User: Which surface of the target does this nanobody cover? The target is a GPW/gp25 family protein from Cyanophyceae: MTGRKNLVQAVLNRLHTRQGELAELGHPDYGSRLHELMGELNSDRTRRLAELYLRQCLAQESRIAEVVEVSFEPPQRDLGLQTTLAAQVILRPVDELATIVLNVTLAL

The starting nanobody is: QVQLQESGGGLVQPGGSLRLSCAASGTSLRFNINGWYRQAPGKERELVASIYNEDALIYAESVEGRFTISRDNVKNTLYLQMNSLKPEDTAMYYCRDDDTDSWGQGTQVTVSS

The two are predicted to dock like this:
Amino acid sequence: MTGRKNLVQAVLNRLHTRQGELAELGHPDYGSRLHELMGELNSDRTRRLAELYLRQCLAQESRIAEVVEVSFEPPQRDLGLQTTLAAQVILRPVDELATIVLNVTLAL
Amino acid sequence: QVQLQESGGGLVQPGGSLRLSCAASGTSLRFNINGWYRQAPGKERELVASIYNEDALIYAESVEGRFTISRDNVKNTLYLQMNSLKPEDTAMYYCRDDDTDSWGQGTQVTVSS
Repeated sequence: MTGRKNLVQAVLNRLHTRQGELAELGHPDYGSRLHELMGELNSDRTRRLAELYLRQCLAQESRIAEVVEVSFEPPQRDLGLQTTLAAQVILRPVDELATIVLNVTLAL
Repeated sequence: QVQLQESGGGLVQPGGSLRLSCAASGTSLRFNINGWYRQAPGKERELVASIYNEDALIYAESVEGRFTISRDNVKNTLYLQMNSLKPEDTAMYYCRDDDTDSWGQGTQVTVSS
């Protein structure tokens, strides 16, 4: 339980930090490239890049044994509000009997 | 004093649905981590689903896609929508608030053909 809570918080912190932001503190690779998708439409290309960047970011976390699945909700036909990307990530932590399912919303 | 009161359990056929509720007093659920646990006879209590914050909901793999956790911050109430119920979901279901280490008394869910 406590380990799962700590892992979830660490994953969320890493996803919400821009890669490179901590370079002056000696951590140039910490974070995600998800911010590079800002301004893009919720297209097939954007979703493929988002999955790549999600997987790259999560690979930095040694307590994750496997990223089992990354999936996205289909885009909606709202004007500017269609710049929201909704992802579901299924994780398998090291030394855990159950997986964790995260629902992550990214503003584009 | 924190109090958690579960309701909504019952007897249902396989494939059916139930919605569990957990009304809280003495703490504000929205600022805490809280969730649902279950214990079947002869087994250890296990996590079913938990809410960490607005962006993260945790589900045990065995219930993913079938159960949905949610929280009404105005009513200070935690919910578990259980769909496509299976006999293996039969258990006593408990609401827990992690930050105050508080548990409800539980509500029985029985799924039988």

Model: It covers a helix bearing the target's Arg4, Lys5 and Val8, and a strand bearing Ile100 and Val101. The binder's Ile33, in CDR1, touches Lys5. In CDR2, Tyr52 lies against the helix, Ile58 spans helix and strand, and Tyr59 rests on the strand. Numbering is sequential along each chain, not by an antibody scheme. The structures are computed, so every effect on binding is a prediction rather than a measurement.

User: What does p.Tyr59Gly do to the binder?

Model: It is predicted to weaken binding. Tyr59 rests against the target's Val101, whereas the glycine mutant has no reliable placement. Losing the ring probably removes useful nonpolar contact, and glycine may also loosen the backbone. The starting sequence remains the working design.

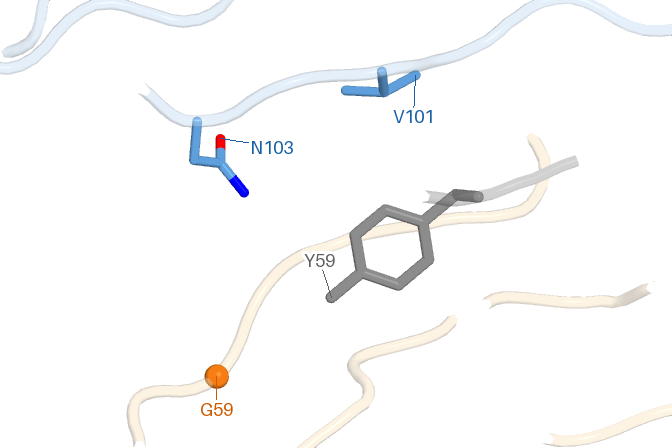
Overlaid on the earlier pose, p.Tyr59Gly appears near target Val101 and Asn103, with the old side chain gray, the new residue orange and target residues blue. Here and below, any dashes link polar atoms that lie close in one sampled model; the description keeps to bonds found in a majority of the models.

User: What about p.Tyr52Leu, p.Ile58Gln and p.Asp98Asn together?

Model: This mutant is less likely to bind, by the model. Beforehand, Tyr52 contacts the target's Arg4, Lys5 and Val8 and hydrogen-bonds to the Lys5 backbone. Ile58 meets target Val8 and Ile100, while Asp98, in the binder's CDR3, grazes target Met1. The mutant's pose is uncertain, and no single mutation can be blamed. None is kept.

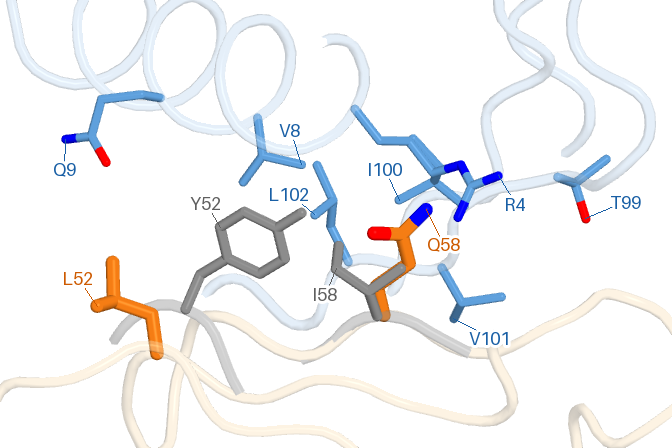
Here p.Tyr52Leu and p.Ile58Gln are overlaid on the earlier pose near target Arg4, Val8 and Ile100.

User: And p.Tyr52Arg?

Model: Predicted binding is reduced. Tyrosine's contacts with the helix give way to an unresolved pose. Arginine would bring positive charge toward the target's Arg4 and Lys5, so repulsion is a plausible cause. Tyr52 stays.

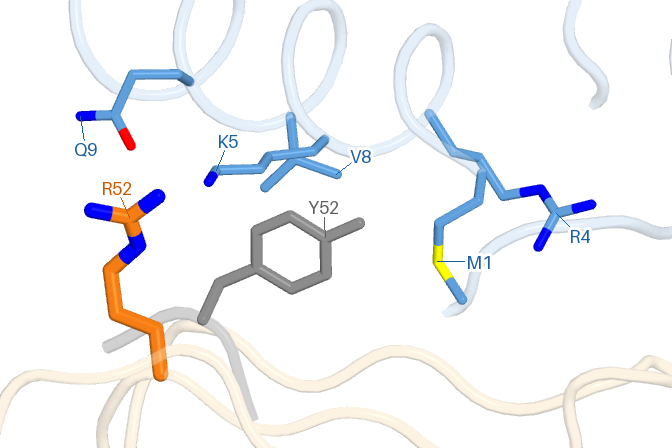
The earlier pose carries an overlay of p.Tyr52Arg beside target Arg4, Lys5 and Val8.

User: How does p.Tyr52Glu fare?

Model: The predicted effect is positive. Glutamate gives up the ring's contacts and the hydrogen bond to target Lys5, but forms a salt bridge with target Arg4. Pairing opposite charges appears to more than repay the loss here. This mutant becomes the working design.

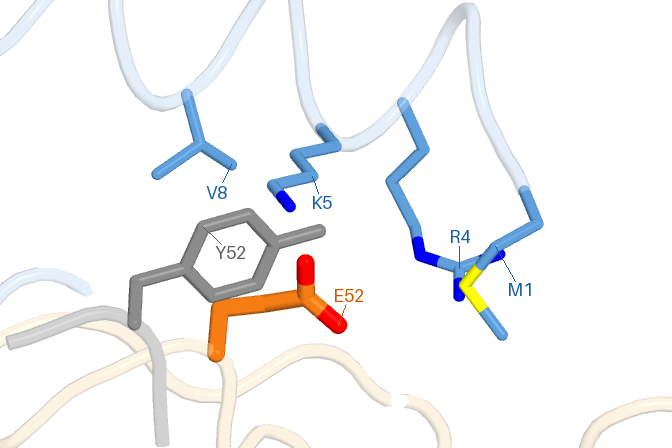
The close-up shows p.Tyr52Glu with target Met1, Arg4, Lys5 and Val8.

User: From there, what does p.Glu52Leu do?

Model: Predicted binding is essentially unchanged. The salt bridge disappears, but leucine contacts the target's Met1 and Val8, and the binder's Leu47 also reaches Met1. Nonpolar contact seems able to substitute for the charge pair, so this position need not be acidic. Glu52 is retained.

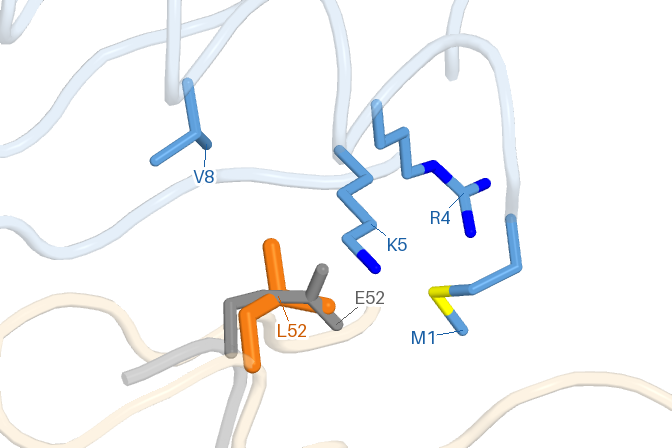
Target Met1, Arg4, Lys5 and Val8 are drawn around p.Glu52Leu.

User: What happens with p.Ile58Thr?

Model: The mutant is less likely to bind, by the model. Ile58 lies against the target's Arg4, Val8 and Ile100, and threonine keeps only the Arg4 contact. A smaller side chain bearing a hydroxyl probably suits the greasy patch between helix and strand less well. Ile58 stays.

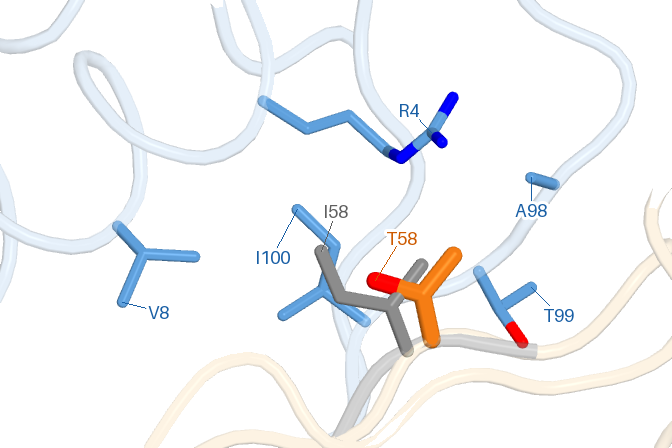
This view shows p.Ile58Thr near target Arg4, Val8 and Ile100.

User: What about p.Asp98Glu, in CDR3?

Model: The predicted effect is about neutral. The binder's Asp98 has no consistent contact with the target, and the longer glutamate only brushes target Arg4. The position seems too peripheral for the added reach to matter, and the mutation is not kept.

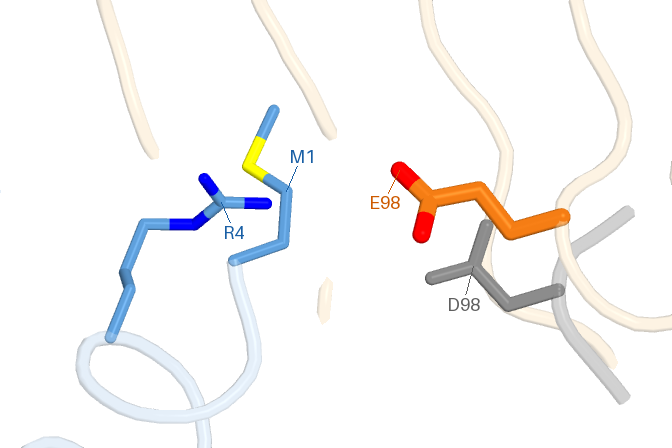
Target Met1 and Arg4 are shown with p.Asp98Glu.

User: And p.Glu52Asp?

Model: It is predicted to weaken binding sharply. Glutamate's salt bridge with target Arg4 gives way to a pose the model cannot settle. Aspartate has the same charge but is one carbon shorter, so it may neither reach Arg4 nor offer much nonpolar surface in compensation. Glu52 remains.

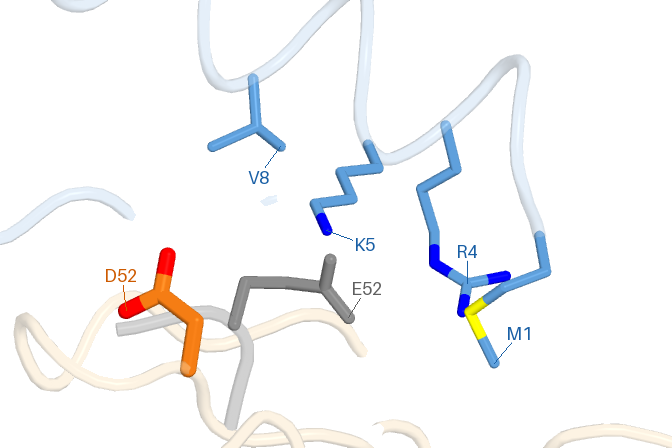
An overlay on the earlier pose shows p.Glu52Asp near target Arg4, Lys5 and Val8.

User: What is the effect of p.Leu57Phe, in CDR2?

Model: Predicted binding is improved. Leu57 makes a backbone-to-backbone hydrogen bond with the target's Val101, as paired strands do. Phenylalanine preserves it and also settles against Val101, while the binder's Asp55 gains contact with target Asn103. The broad ring probably reinforces the pairing by covering nonpolar surface. Phe57 joins Glu52 in the working design.

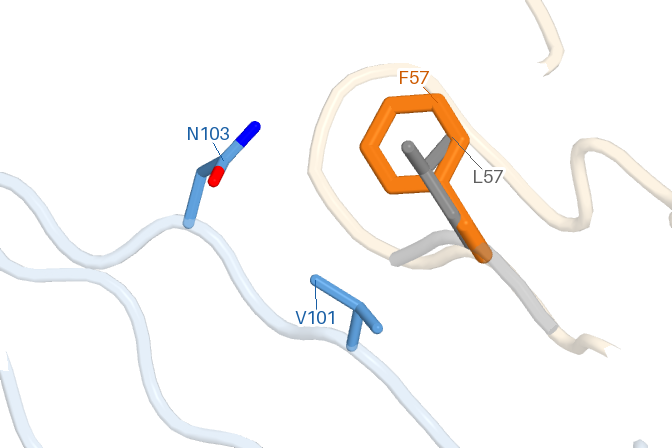
The view shows p.Leu57Phe alongside target Val101 and Asn103.

User: How about p.Asp55Val?

Model: This mutant is more likely to bind, by the model. Asp55 touches the target's Asn103 and hydrogen-bonds with it through the backbone. Valine does both and also reaches target Leu12 on the helix. A compact nonpolar group plausibly suits that neighbor better than a charge does, and valine favors strand geometry. Val55 enters the working design.

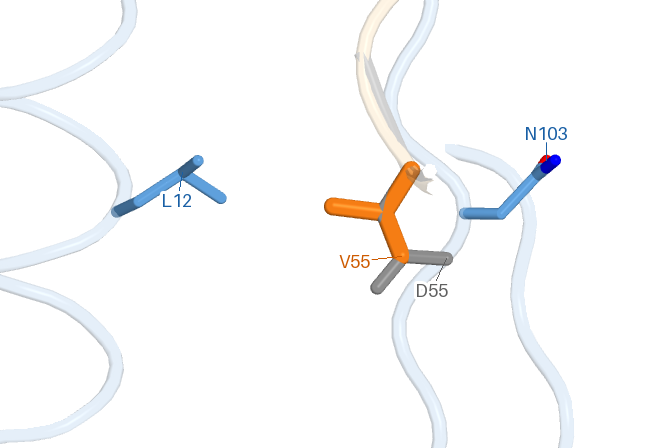
Target Leu12 and Asn103 are drawn beside p.Asp55Val.

User: What does p.Glu52Tyr do in this background?

Model: The predicted effect is strongly negative. By now Glu52 only skims target Lys5, without its earlier salt bridge, yet restoring tyrosine leaves the pose uncertain. That light contact does not explain the loss. The ring may fit poorly with the neighbors it now has. Glu52 is kept.

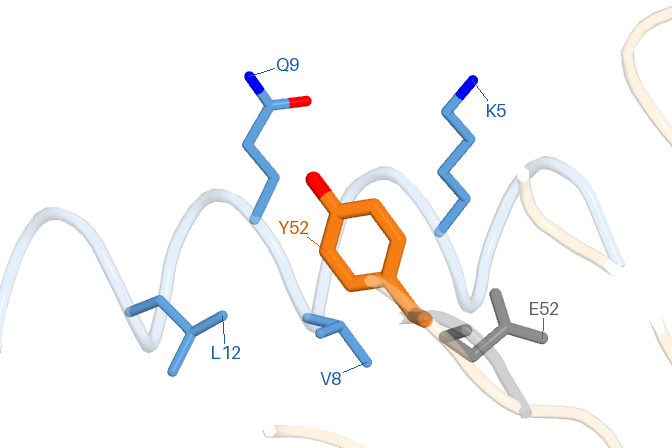
Here p.Glu52Tyr appears with target Lys5, Val8, Gln9 and Leu12.

User: And p.Ala56Met, also in CDR2?

Model: Predicted binding is greatly reduced. Ala56 lightly touches the target's Val8, Val101 and Leu102. Methionine presses against target Val8, Val11, Leu12, Ile100 and Leu102, while binder Glu52 regains its salt bridge to Arg4 and binder Ile58 meets Ile100 again. These gains do not account for the outcome. Crowding between the helix and strand is one possibility, and added contact evidently need not mean a better fit. Ala56 stays.

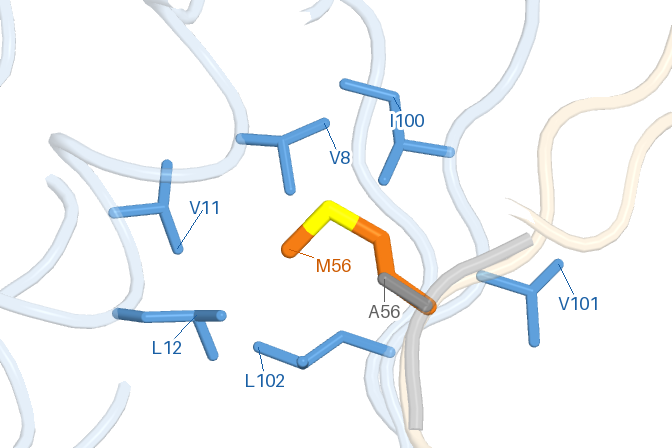
The close-up places p.Ala56Met among target Val8, Val11, Leu12, Ile100 and Leu102.

User: What happens with p.Tyr59Asn?

Model: The mutant is much less likely to bind, by the model. Tyr59 now shares a backbone hydrogen bond with target Thr99 as well as covering target Val101. With asparagine, no dependable pose emerges. Like glycine, this small residue probably cannot replace the ring against a nonpolar neighbor. Tyr59 is retained.

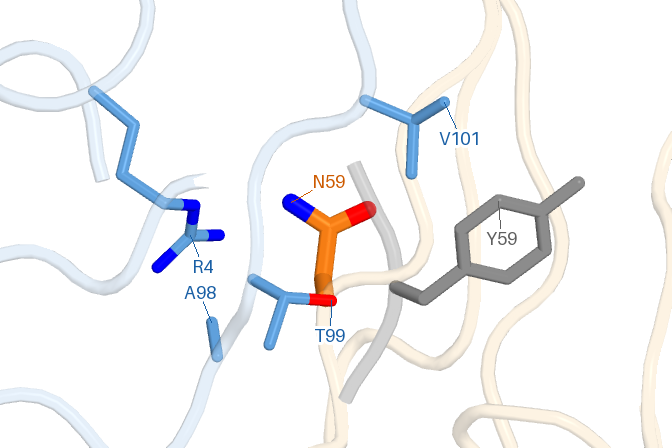
Laid onto the earlier pose, p.Tyr59Asn is shown near target Thr99 and Val101.

User: How does p.Val55Leu compare?

Model: It is predicted to weaken binding substantially. Leucine keeps the backbone hydrogen bond with the target's Asn103 but loses valine's close fit against Asn103 and Leu12. Being nonpolar is apparently not enough: leucine is longer and branches farther from the backbone, which may not suit the space. Val55 stays.

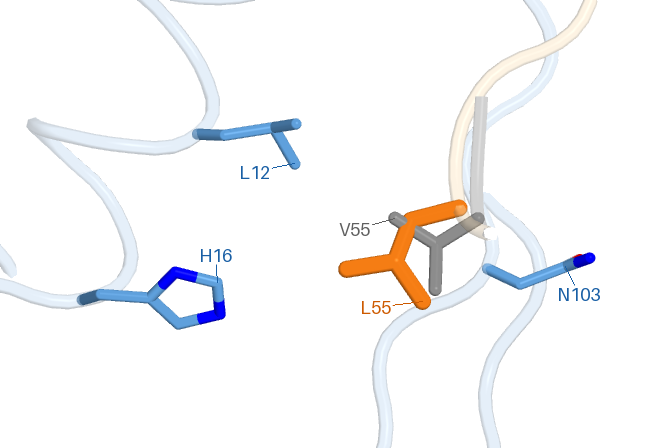
Target Leu12, His16 and Asn103 are shown around p.Val55Leu.

User: What about p.Tyr59Phe?

Model: Predicted binding is practically unchanged. Phenylalanine preserves both the backbone hydrogen bond with target Thr99 and the contact with target Val101. Together with the glycine and asparagine mutants, this suggests that the ring matters and the hydroxyl is dispensable. The working design keeps Tyr59.

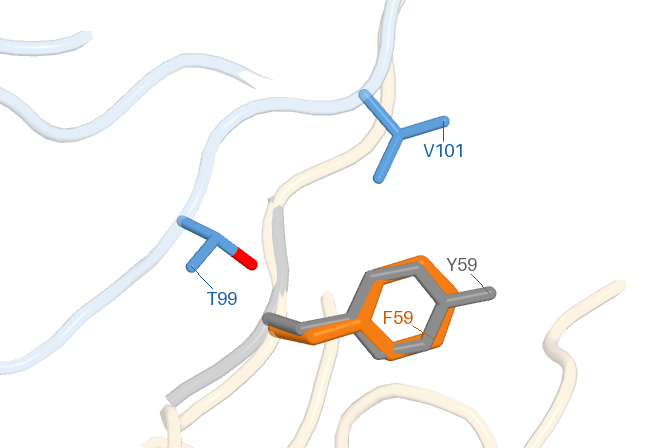
This view shows p.Tyr59Phe beside target Thr99 and Val101.

User: And p.Ile58Gln by itself?

Model: Predicted binding is markedly reduced. Ile58 rests against target Arg4 in the working design, while the glutamine mutant cannot be placed with confidence. As with threonine, a polar group may be unwelcome so near the target's Val8 and Ile100. Ile58 remains.

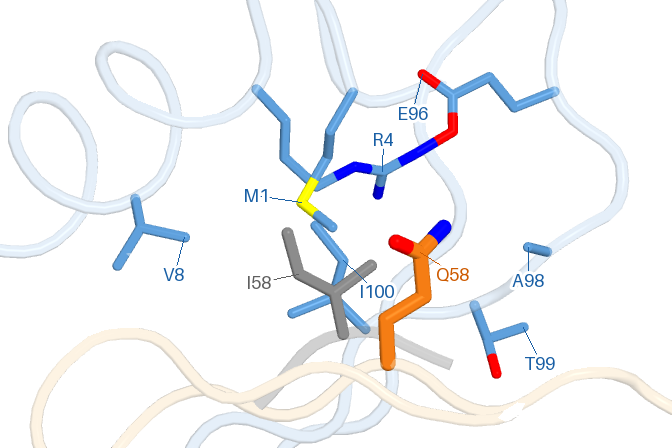
Target Arg4, Val8, Thr99 and Ile100 are drawn with p.Ile58Gln.

User: What does p.Glu52Ile do?

Model: The predicted effect is negative, and large. Glutamate's faint contact with target Lys5 gives way to an uncertain pose, which leaves the cause unclear. Leucine is tolerated in an earlier background, so nonpolar character alone is an unlikely explanation. Isoleucine's branching near the backbone, or the changed neighbors, could matter. Glu52 stays.

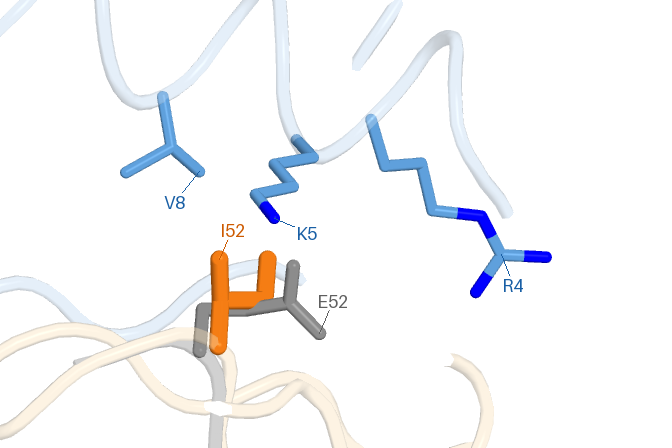
The close-up shows p.Glu52Ile near target Arg4, Lys5 and Val8.

User: How do p.Ile33Leu, p.Glu52Gln and p.Val55Pro fare together?

Model: This mutant is far less likely to bind, by the model. Beforehand, Ile33 contacts target Lys5, Glu52 grazes it, and Val55 meets target Leu12 and Asn103. Afterward there is no trustworthy pose. Proline lacks a backbone amide hydrogen and could disrupt pairing with Asn103, but none of these mutations is tested separately. All are dropped.

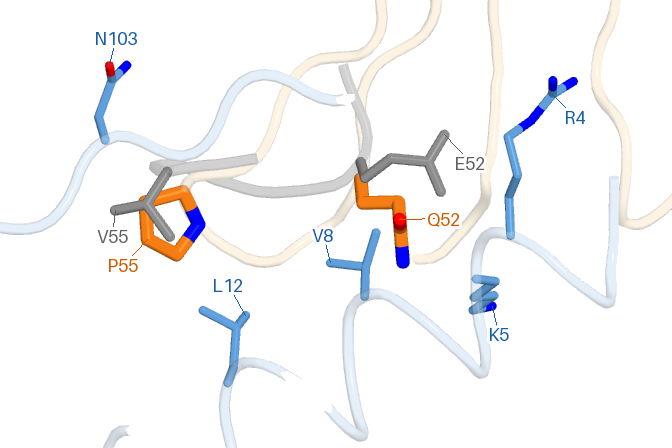
Here p.Val55Pro and p.Glu52Gln appear with target Arg4, Lys5, Leu12 and Asn103.

User: What about p.Glu52Tyr, p.Asn53Thr and p.Ile58Val together?

Model: The combination is predicted to strengthen binding. Where glutamate only skims target Lys5, tyrosine lies against the target's Arg4, Lys5 and Val8. Asn53, in the binder's CDR2, brushes target Val8 and Leu12, and threonine brushes only Leu12. Val58 keeps isoleucine's contact with Arg4, while Val55 loses its contact with Leu12.

Since p.Glu52Tyr alone sharply reduces predicted binding in the same background, one or both accompanying mutations seem to change how the ring fits, perhaps by making room. Their contributions cannot be separated. All three enter the working design.

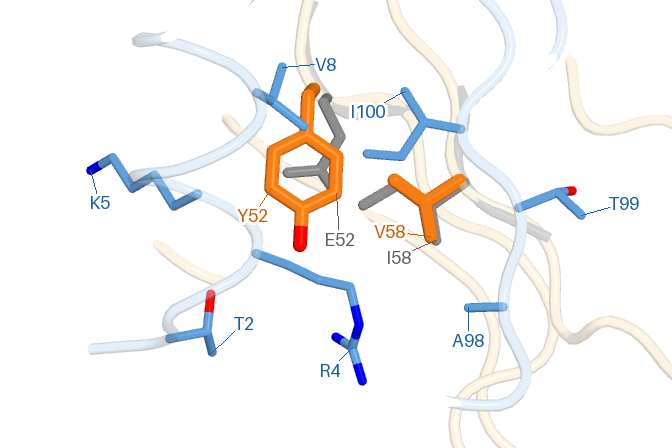
The view shows p.Ile58Val and p.Glu52Tyr near target Arg4, Lys5, Val8 and Ile100.

User: Which design comes out best overall?

Model: That same mutant, whose sequence is: QVQLQESGGGLVQPGGSLRLSCAASGTSLRFNINGWYRQAPGKERELVASIYTEVAFVYAESVEGRFTISRDNVKNTLYLQMNSLKPEDTAMYYCRDDDTDSWGQGTQVTVSS

Its predicted binding is greatly improved over the start, and its interface is modeled with confidence. It carries p.Asn53Thr, p.Asp55Val, p.Leu57Phe and p.Ile58Val, with position 52 back at tyrosine.

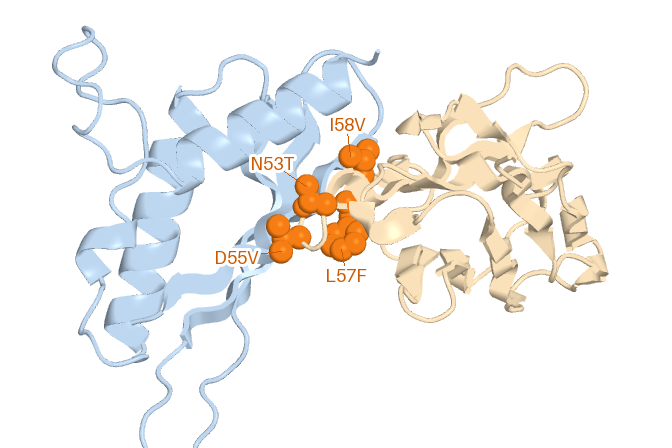
The whole final complex shows the target in pale blue, the binder in pale orange and the side chains that differ from the start as orange spheres.

User: What does this target want from a binder?

Model: The predictions favor a binder that pairs with the target's strand while covering its helix. Binder Val55, Phe57 and Tyr59 make backbone hydrogen bonds with target Asn103, Val101 and Thr99, respectively. Framework Glu61 extends the pairing to target Leu97, and framework Glu64 touches Thr99. Along this stretch, the favored side chains are compact valine at 55, small alanine at 56, and aromatic rings at 57 and 59 against target Val101.

On the helix side, binder Ile33 meets target Lys5, and position 58 is best served by a branched nonpolar residue against target Arg4. Position 52 depends on context: glutamate or leucine does well in the early background, and tyrosine does well alongside Thr53 and Val58.

The predictions argue against arginine, aspartate or isoleucine at 52, leucine at 55, methionine at 56, polar residues at 58, and losing the ring at 59. They favor side chains that fit with their neighbors over those that simply add contact.